Mutations in a minibinder directed at the polyketide synthase PpsA

The target was a segment of PpsA, a type I polyketide synthase of phthiocerol and phenolphthiocerol synthesis in actinomycetes. The site was a largely helical surface with adjoining loops, bearing both hydrophobic and acidic side chains.

Target sequence: MPEPTARVQPDEIRRWLTERAAYYLECPVEELDPGSPLAELGLDSVYALTLCGDVEDRYGLVLEPSAAWDHPTLDALTAHLLAALERG

Starting binder, 89 residues: SDADLTAEERAGDEAARQIIYRLMIRLAKAIIALQFGQGDPEDLRKLYEDVMAKLKFYSGLLKSEALKAFVAENTQDLKDLYEKVMAAQ

Computed backbone of the complex, before any changes:
Amino acid sequence: MPEPTARVQPDEIRRWLTERAAYYLECPVEELDPGSPLAELGLDSVYALTLCGDVEDRYGLVLEPSAAWDHPTLDALTAHLLAALERG
Amino acid sequence: SDADLTAEERAGDEAARQIIYRLMIRLAKAIIALQFGQGDPEDLRKLYEDVMAKLKFYSGLLKSEALKAFVAENTQDLKDLYEKVMAAQ
């Protein structure tokens, strides 16, 4: 039985998501608080939709389209993605 | 009230919601691509008109008031960014 940490590390997912968000916001990654709602960081719903598409492309996941709205911080979305990857 | 929706109404809303979200993702990606210098403004305009018409149609089928409000808010955000990006062309 594969372990979650053996496949994809939570820090790798959070780092990649933070880099994508920073790309869209055109700001340094270190200025993003992973506990703040994405909307408060300046990622409105259009960028959140695009980030969902990026996640599907990067990790080969089929996410519920509302995932970024249901998990509205970088930390929450990371946890959701890790759980989704563990289930296949 | 959303609490009074039948199982058939909830299933219909779920089917429409999936269509609406995929339309929104498709449009969002195209707007952002043009914002970053990819794609043709005329192609985006045609896609925008097609998607917005379909969003109006499918959102009109929704029975849940909460879902209708959520879709309306996100549809407005798409329109706002589209107009900003097209004005910059």

All structures and binding outcomes here were computed, and none was measured experimentally. The binder met the target through its first and third helices. Each step was made on, and compared with, the baseline, meaning the best design up to that point. Residues belong to the binder unless identified as the target's.

1. Arg17 to Lys, in helix 1, left predicted binding essentially unchanged. The arginine had formed a salt bridge with target Glu64, whereas lysine only grazed target Pro65, against which Gln18 now settled. The bridge apparently contributed little, or its loss was offset. The starting design remained the baseline.

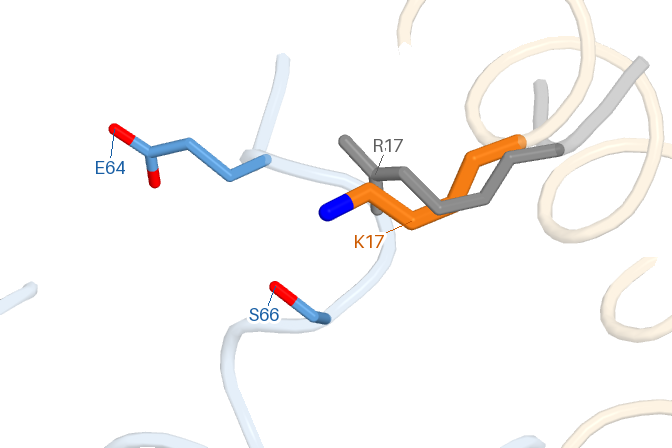
Arg17 to Lys near target Glu64 and Ser66, with the old side chain in gray, the new one in orange and target residues in blue. These views use one predicted model apiece and draw its polar contacts as dashes; only those that persist from model to model count as bonds in the text.

2. Ile32 to Val, in helix 1, greatly improved predicted binding. Both side chains lay against target Tyr24 and Tyr47, but valine touched target Thr50 in place of Val46, and Asn74 lost contact with target Trp69. Valine is one carbon smaller and probably fitted a tight hydrophobic space more easily. This variant became the baseline.

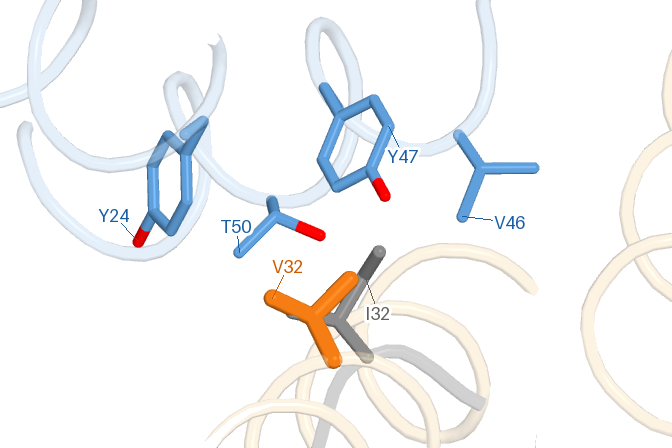
Ile32 to Val among target Tyr24, Val46, Tyr47 and Thr50.

3. Leu78 to Lys, in helix 3, scored far below the baseline. Lysine still reached target Val46, but placing a charge against that nonpolar side chain likely carried a desolvation cost. Met24 also parted from target Leu49, while Arg22 gained a hydrogen bond to the backbone of target Leu63. Leucine was retained.

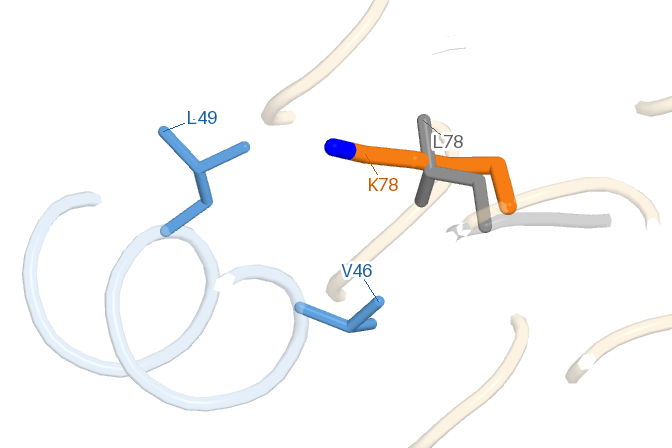
Leu78 to Lys beside target Val46 and Leu49.

4. Tyr21 to Asp, in helix 1, made no appreciable difference to predicted affinity and was not adopted. The ring had rested on target Leu49, Glu64 and Pro65, of which aspartate kept only the proline. Among other shifts, Met24, Phe70 and Leu78 gained contacts with target Pro65, Ser66 and Leu49, respectively, which may have compensated.

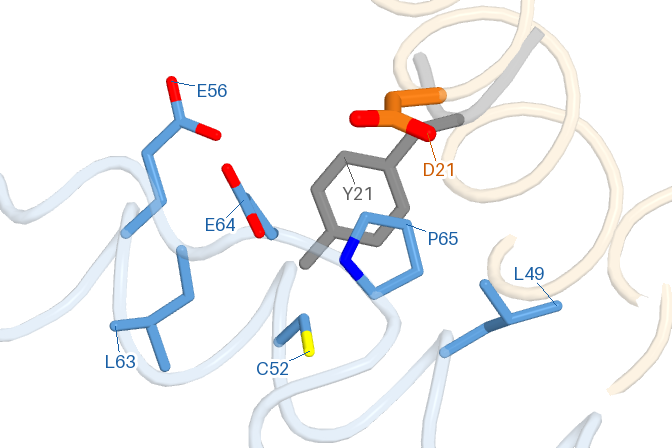
Tyr21 to Asp, with target residues including Leu49, Glu64 and Pro65.

5. With Lys29 to Arg, in helix 1, predicted affinity rose. Lysine had touched target Thr50 and paired with target Asp57. Arginine preserved these interactions, lay across target Gly53 and added a salt bridge to target Asp54. Its broad guanidinium group can span neighboring carboxylates, which plausibly explained the gain. The mutation was carried forward.

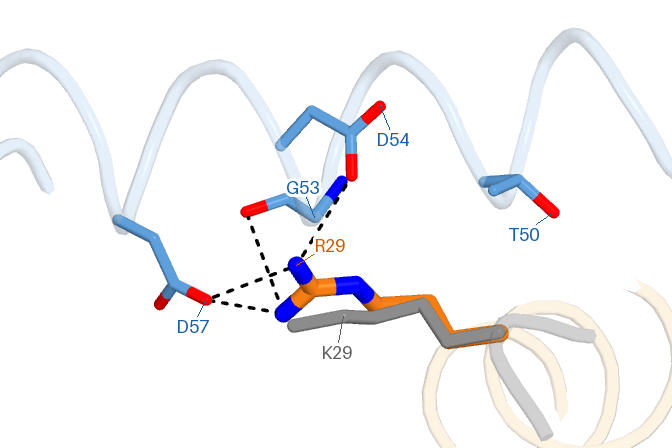
Lys29 to Arg facing target Thr50, Gly53, Asp54 and Asp57.

6. Arg17 to Lys, repeated on the new baseline, again left predicted binding about the same. Here arginine merely brushed target Pro65 and Ser66, and lysine made no persistent contact, consistent with a peripheral position. Arginine stayed.

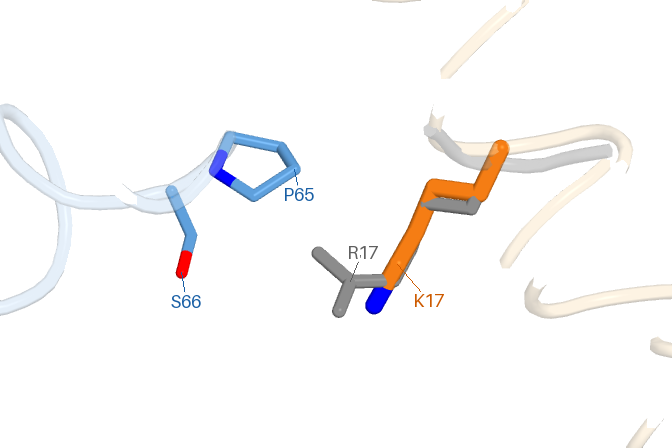
Arg17 to Lys near target Pro65 and Ser66.

7. Arg29 to Tyr made the modelled interaction much weaker and was discarded. Tyrosine still covered target Thr50 and Gly53, but offered target Asp54 and Asp57 hydrogen bonds in place of salt bridges. The Ala28 backbone also lost its hydrogen bond to target Thr50. A neutral donor seemed a poor substitute for positive charge at this acidic patch.

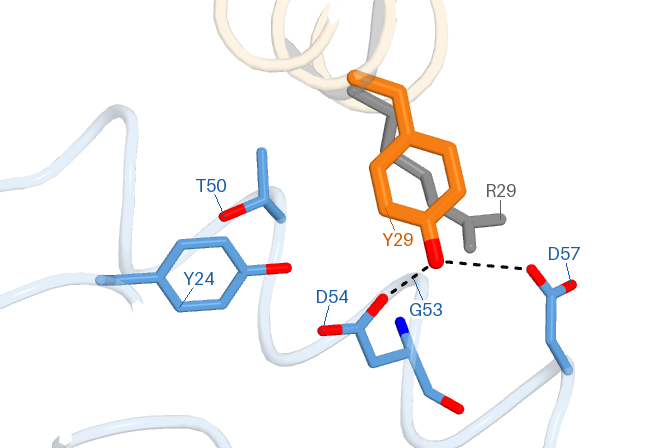
Arg29 to Tyr with target Thr50, Gly53, Asp54 and Asp57.

8. Tyr21 to Ala reduced predicted binding and was not kept. Alanine maintained the contact with target Pro65 and added target Trp69, while Arg17 gained a salt bridge to target Asp70 and Gln18 a hydrogen bond to the backbone of target Ser66. Ala28, however, separated from target Leu49. These mixed changes did not clearly explain the decline.

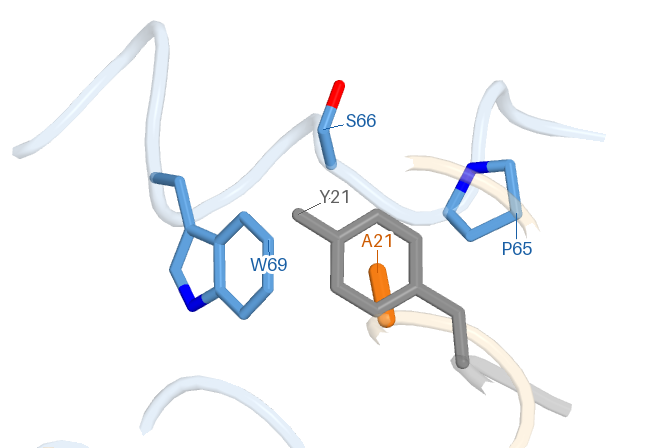
Tyr21 to Ala beside target Pro65, Ser66 and Trp69.

9. Val32 to Leu was predicted to bind far worse. Leucine met the same target residues as valine, Tyr24, Tyr47 and Thr50, but the hydrogen bond from Gln35 to target Tyr47 disappeared. Together with the isoleucine comparison, this suggested that an extra carbon crowded the space between the tyrosines. Valine remained.

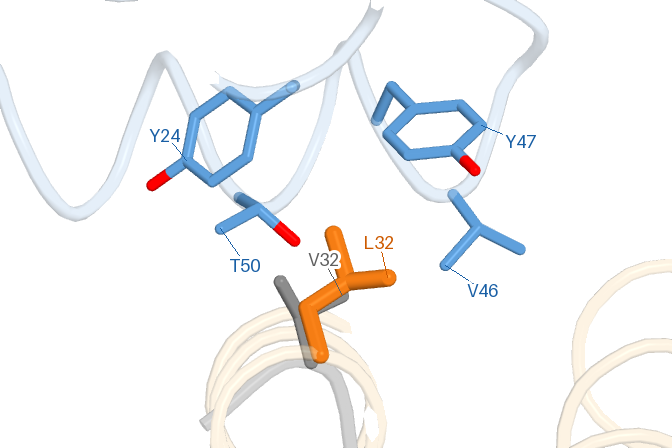
Val32 to Leu among target Tyr24, Val46, Tyr47 and Thr50.

10. Gln18 to Ser, in helix 1, scored level with the baseline, which was retained. Glutamine had only skimmed target Pro65, and the shorter serine had no lasting contact, so there was probably little to lose.

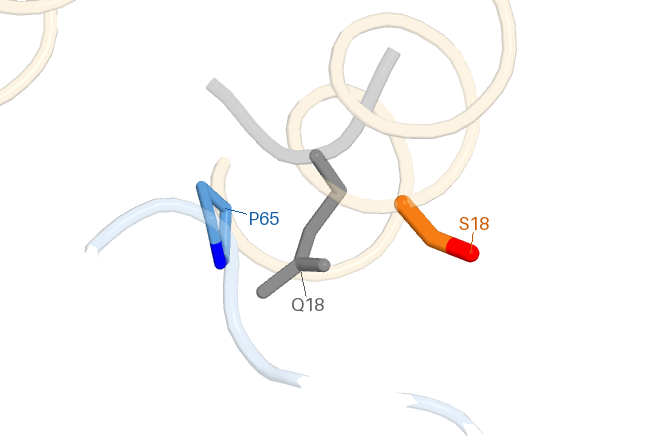
Gln18 to Ser near target Pro65.

11. Ala28 to Gly, in helix 1, caused predicted affinity to fall. The backbone hydrogen bond to target Thr50 survived, but removing the methyl group ended the contacts with target Val46 and Leu49. The resulting gap, perhaps with glycine's low helix propensity, was the likely cost. Alanine was kept.

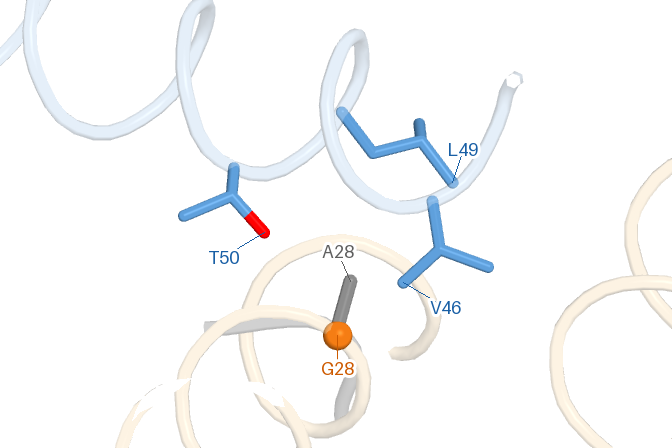
Ala28 to Gly opposite target Val46, Leu49 and Thr50.

12. Ala28 to Leu scored far below the baseline and was dropped. The complex could not be modelled reliably, so no new contacts could be assigned. Because alanine had sat closely against target Val46, Leu49 and Thr50, leucine was presumably too large to let the helices meet.

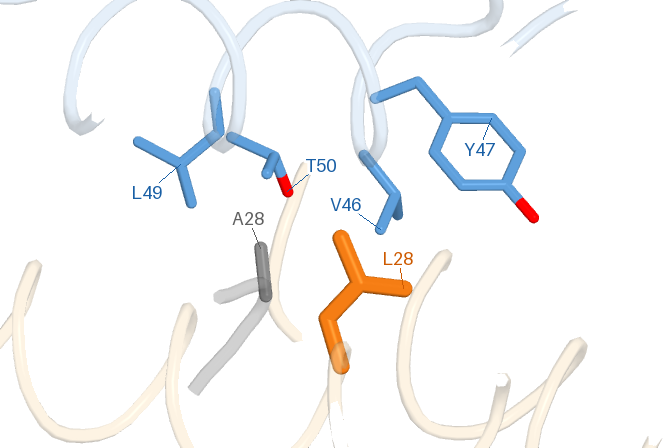
Ala28 to Leu with target Val46, Tyr47, Leu49 and Thr50.

13. After Gln18 to Arg, predicted binding was effectively unchanged, and the baseline stood. Like glutamine, arginine made only marginal contact with target Pro65, and it formed no salt bridge with nearby target Glu64. Neither length nor added positive charge appeared to matter here.

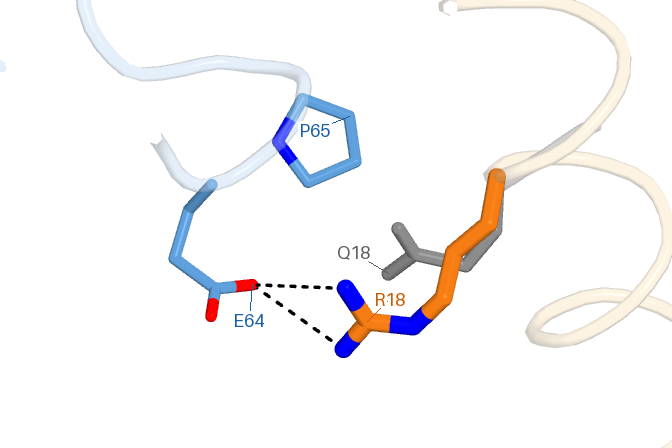
Gln18 to Arg near target Glu64 and Pro65.

14. Phe36 to Ile, in helix 1, sharply reduced predicted binding. The phenyl ring had nestled against target Tyr23 and Tyr24, whereas isoleucine scarcely reached the former. Hydrophobicity without the ring's reach and flat face seemed insufficient, and phenylalanine was retained.

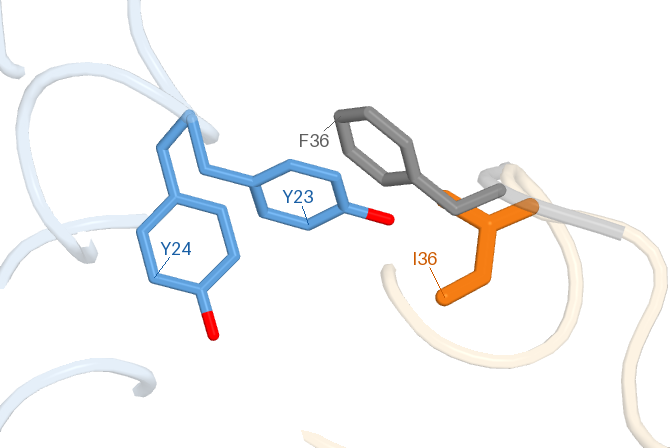
Phe36 to Ile beside target Tyr23 and Tyr24.

15. Ile25 to Phe in helix 1, combined with Asn74 to Thr in helix 3, was predicted to bind much worse. Phenylalanine extended the contact at position 25 from target Leu49 to Cys52 and Gly53. Threonine kept asparagine's faint contacts with target Ser45 and Leu49, but not Trp69. Crowding by the ring or threonine's poor fit to a helix could have been responsible, but the effects were not separable. Neither mutation was kept.

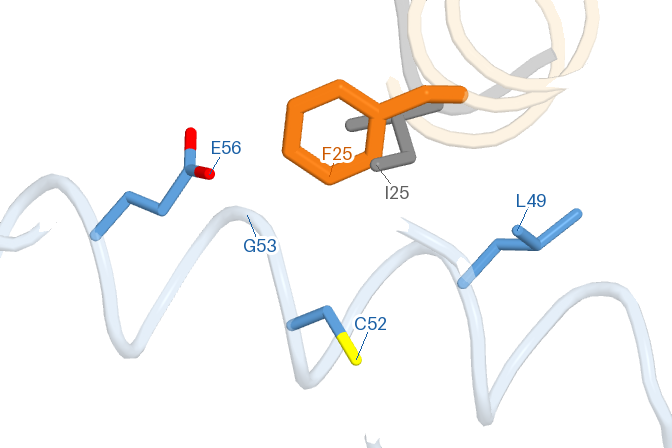
Ile25 to Phe with target Leu49, Cys52, Gly53 and Glu56.

16. With Phe36 to Trp and Asn74 to Asp together, predicted affinity fell steeply. Tryptophan held target Tyr23 but lost target Tyr24, and aspartate retained only a glancing contact with target Ser45. The larger ring may have fitted poorly, or the new charge may have been unwelcome near target Leu49 and Trp69. Neither could be blamed alone, and both were set aside.

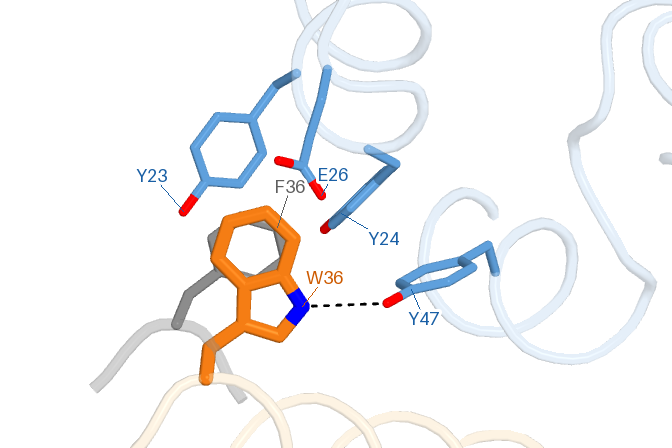
Phe36 to Trp with target Tyr23, Tyr24, Glu26 and Tyr47.

17. With Glu73 to Met and Leu81 to Arg, both in helix 3, the modelled interaction became stronger. Glutamate had made no stable contact, whereas methionine lay against target Trp69. Arginine preserved leucine's contact with target Val46, reached target Tyr47 and formed a salt bridge with target Asp44. Ile25 and Leu78 also gained contacts with target Cys52 and Leu49, respectively. Either mutation could have supplied the benefit, and both entered the baseline.

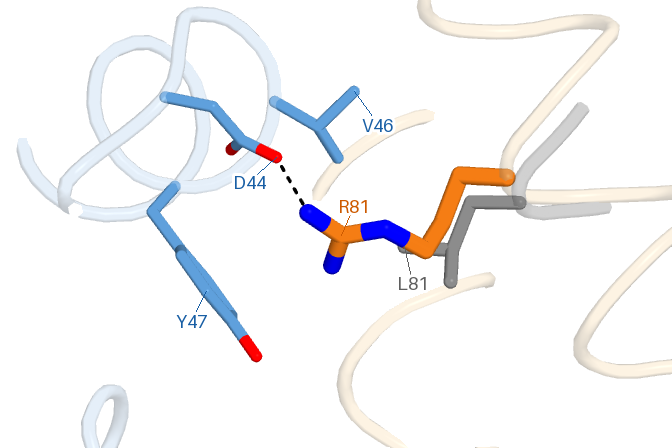
Leu81 to Arg beside target Asp44, Val46 and Tyr47.

18. Ala28 to Val greatly reduced predicted binding and was not adopted. Valine touched target Val46 as well as Leu49, but the backbone hydrogen bond to target Thr50 was lost. Arg29 also drew away from that threonine, and Phe36 from target Glu26. Even this modest branched side chain apparently held the helix too far out.

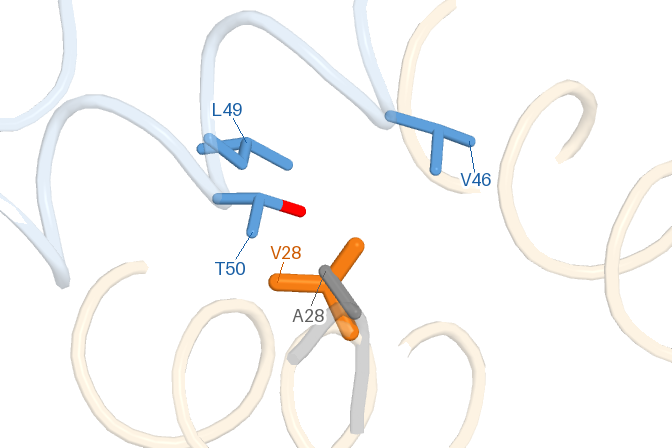
Ala28 to Val opposite target Val46, Leu49 and Thr50.

19. Tyr21 to Asp, made this time on the baseline from step 17, scored above it and was carried forward. Aspartate, like tyrosine, rested against target Pro65, and Met24 gained a contact with that proline. The same Met24 contact had appeared without benefit in step 4, so the contacts did not fully explain the result. The effect probably depended on the intervening mutations.

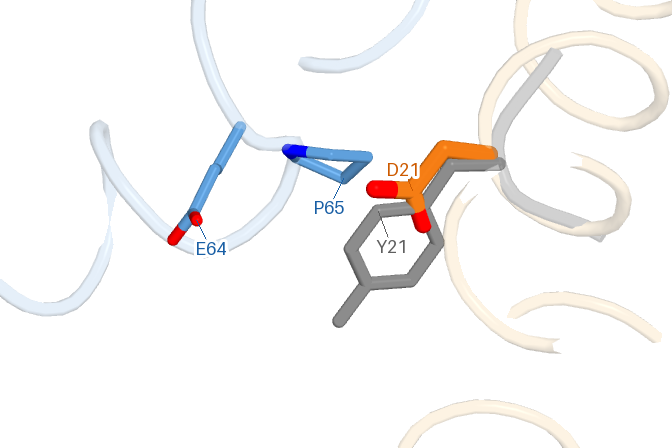
Tyr21 to Asp beside target Glu64 and Pro65.

The best design was that of step 19, which was predicted to bind far better than the start. It carried Tyr21 to Asp, Lys29 to Arg, Ile32 to Val, Glu73 to Met and Leu81 to Arg.

Final sequence: SDADLTAEERAGDEAARQIIDRLMIRLARAIVALQFGQGDPEDLRKLYEDVMAKLKFYSGLLKSEALKAFVAMNTQDLKDRYEKVMAAQ

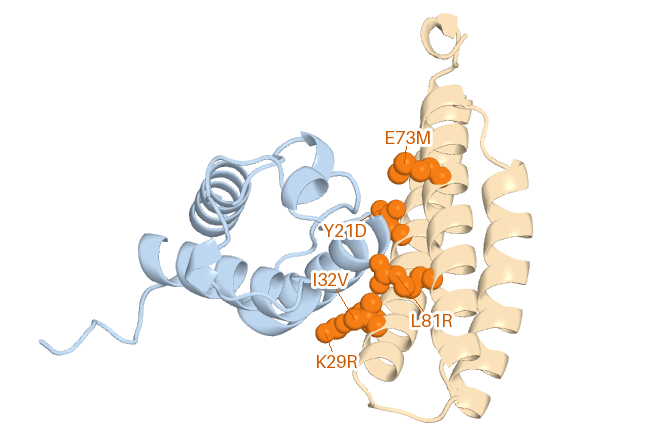
The final complex, with the target in pale blue, the binder in pale orange and side chains that differ from the start as orange spheres.

Overall, the predictions favored a closely fitted helix 1 with small side chains at its center. Position 28 did best with alanine against target Leu49 and Thr50, and position 32 with valine against target Tyr24 and Tyr47. Around them, the preferred residues were phenylalanine at 36, for target Tyr23 and Tyr24, and arginine at 29, for target Asp54 and Asp57. Aspartate at 21 was favored only in the latest background, while positions 17 and 18 were indifferent to the substitutions tried.

On helix 3, the predictions favored leucine at 78 against target Val46 and, as a pair, methionine at 73 against target Trp69 with arginine at 81 reaching target Asp44. They disfavored added bulk at 28 or 32, glycine at 28, alanine at 21, tyrosine at 29, isoleucine at 36 and lysine at 78, as well as the paired changes at 25 and 74 or 36 and 74. In general, predicted binding was best when nonpolar side chains matched the available space and positive charges met the acidic residues bordering the target's hydrophobic patch.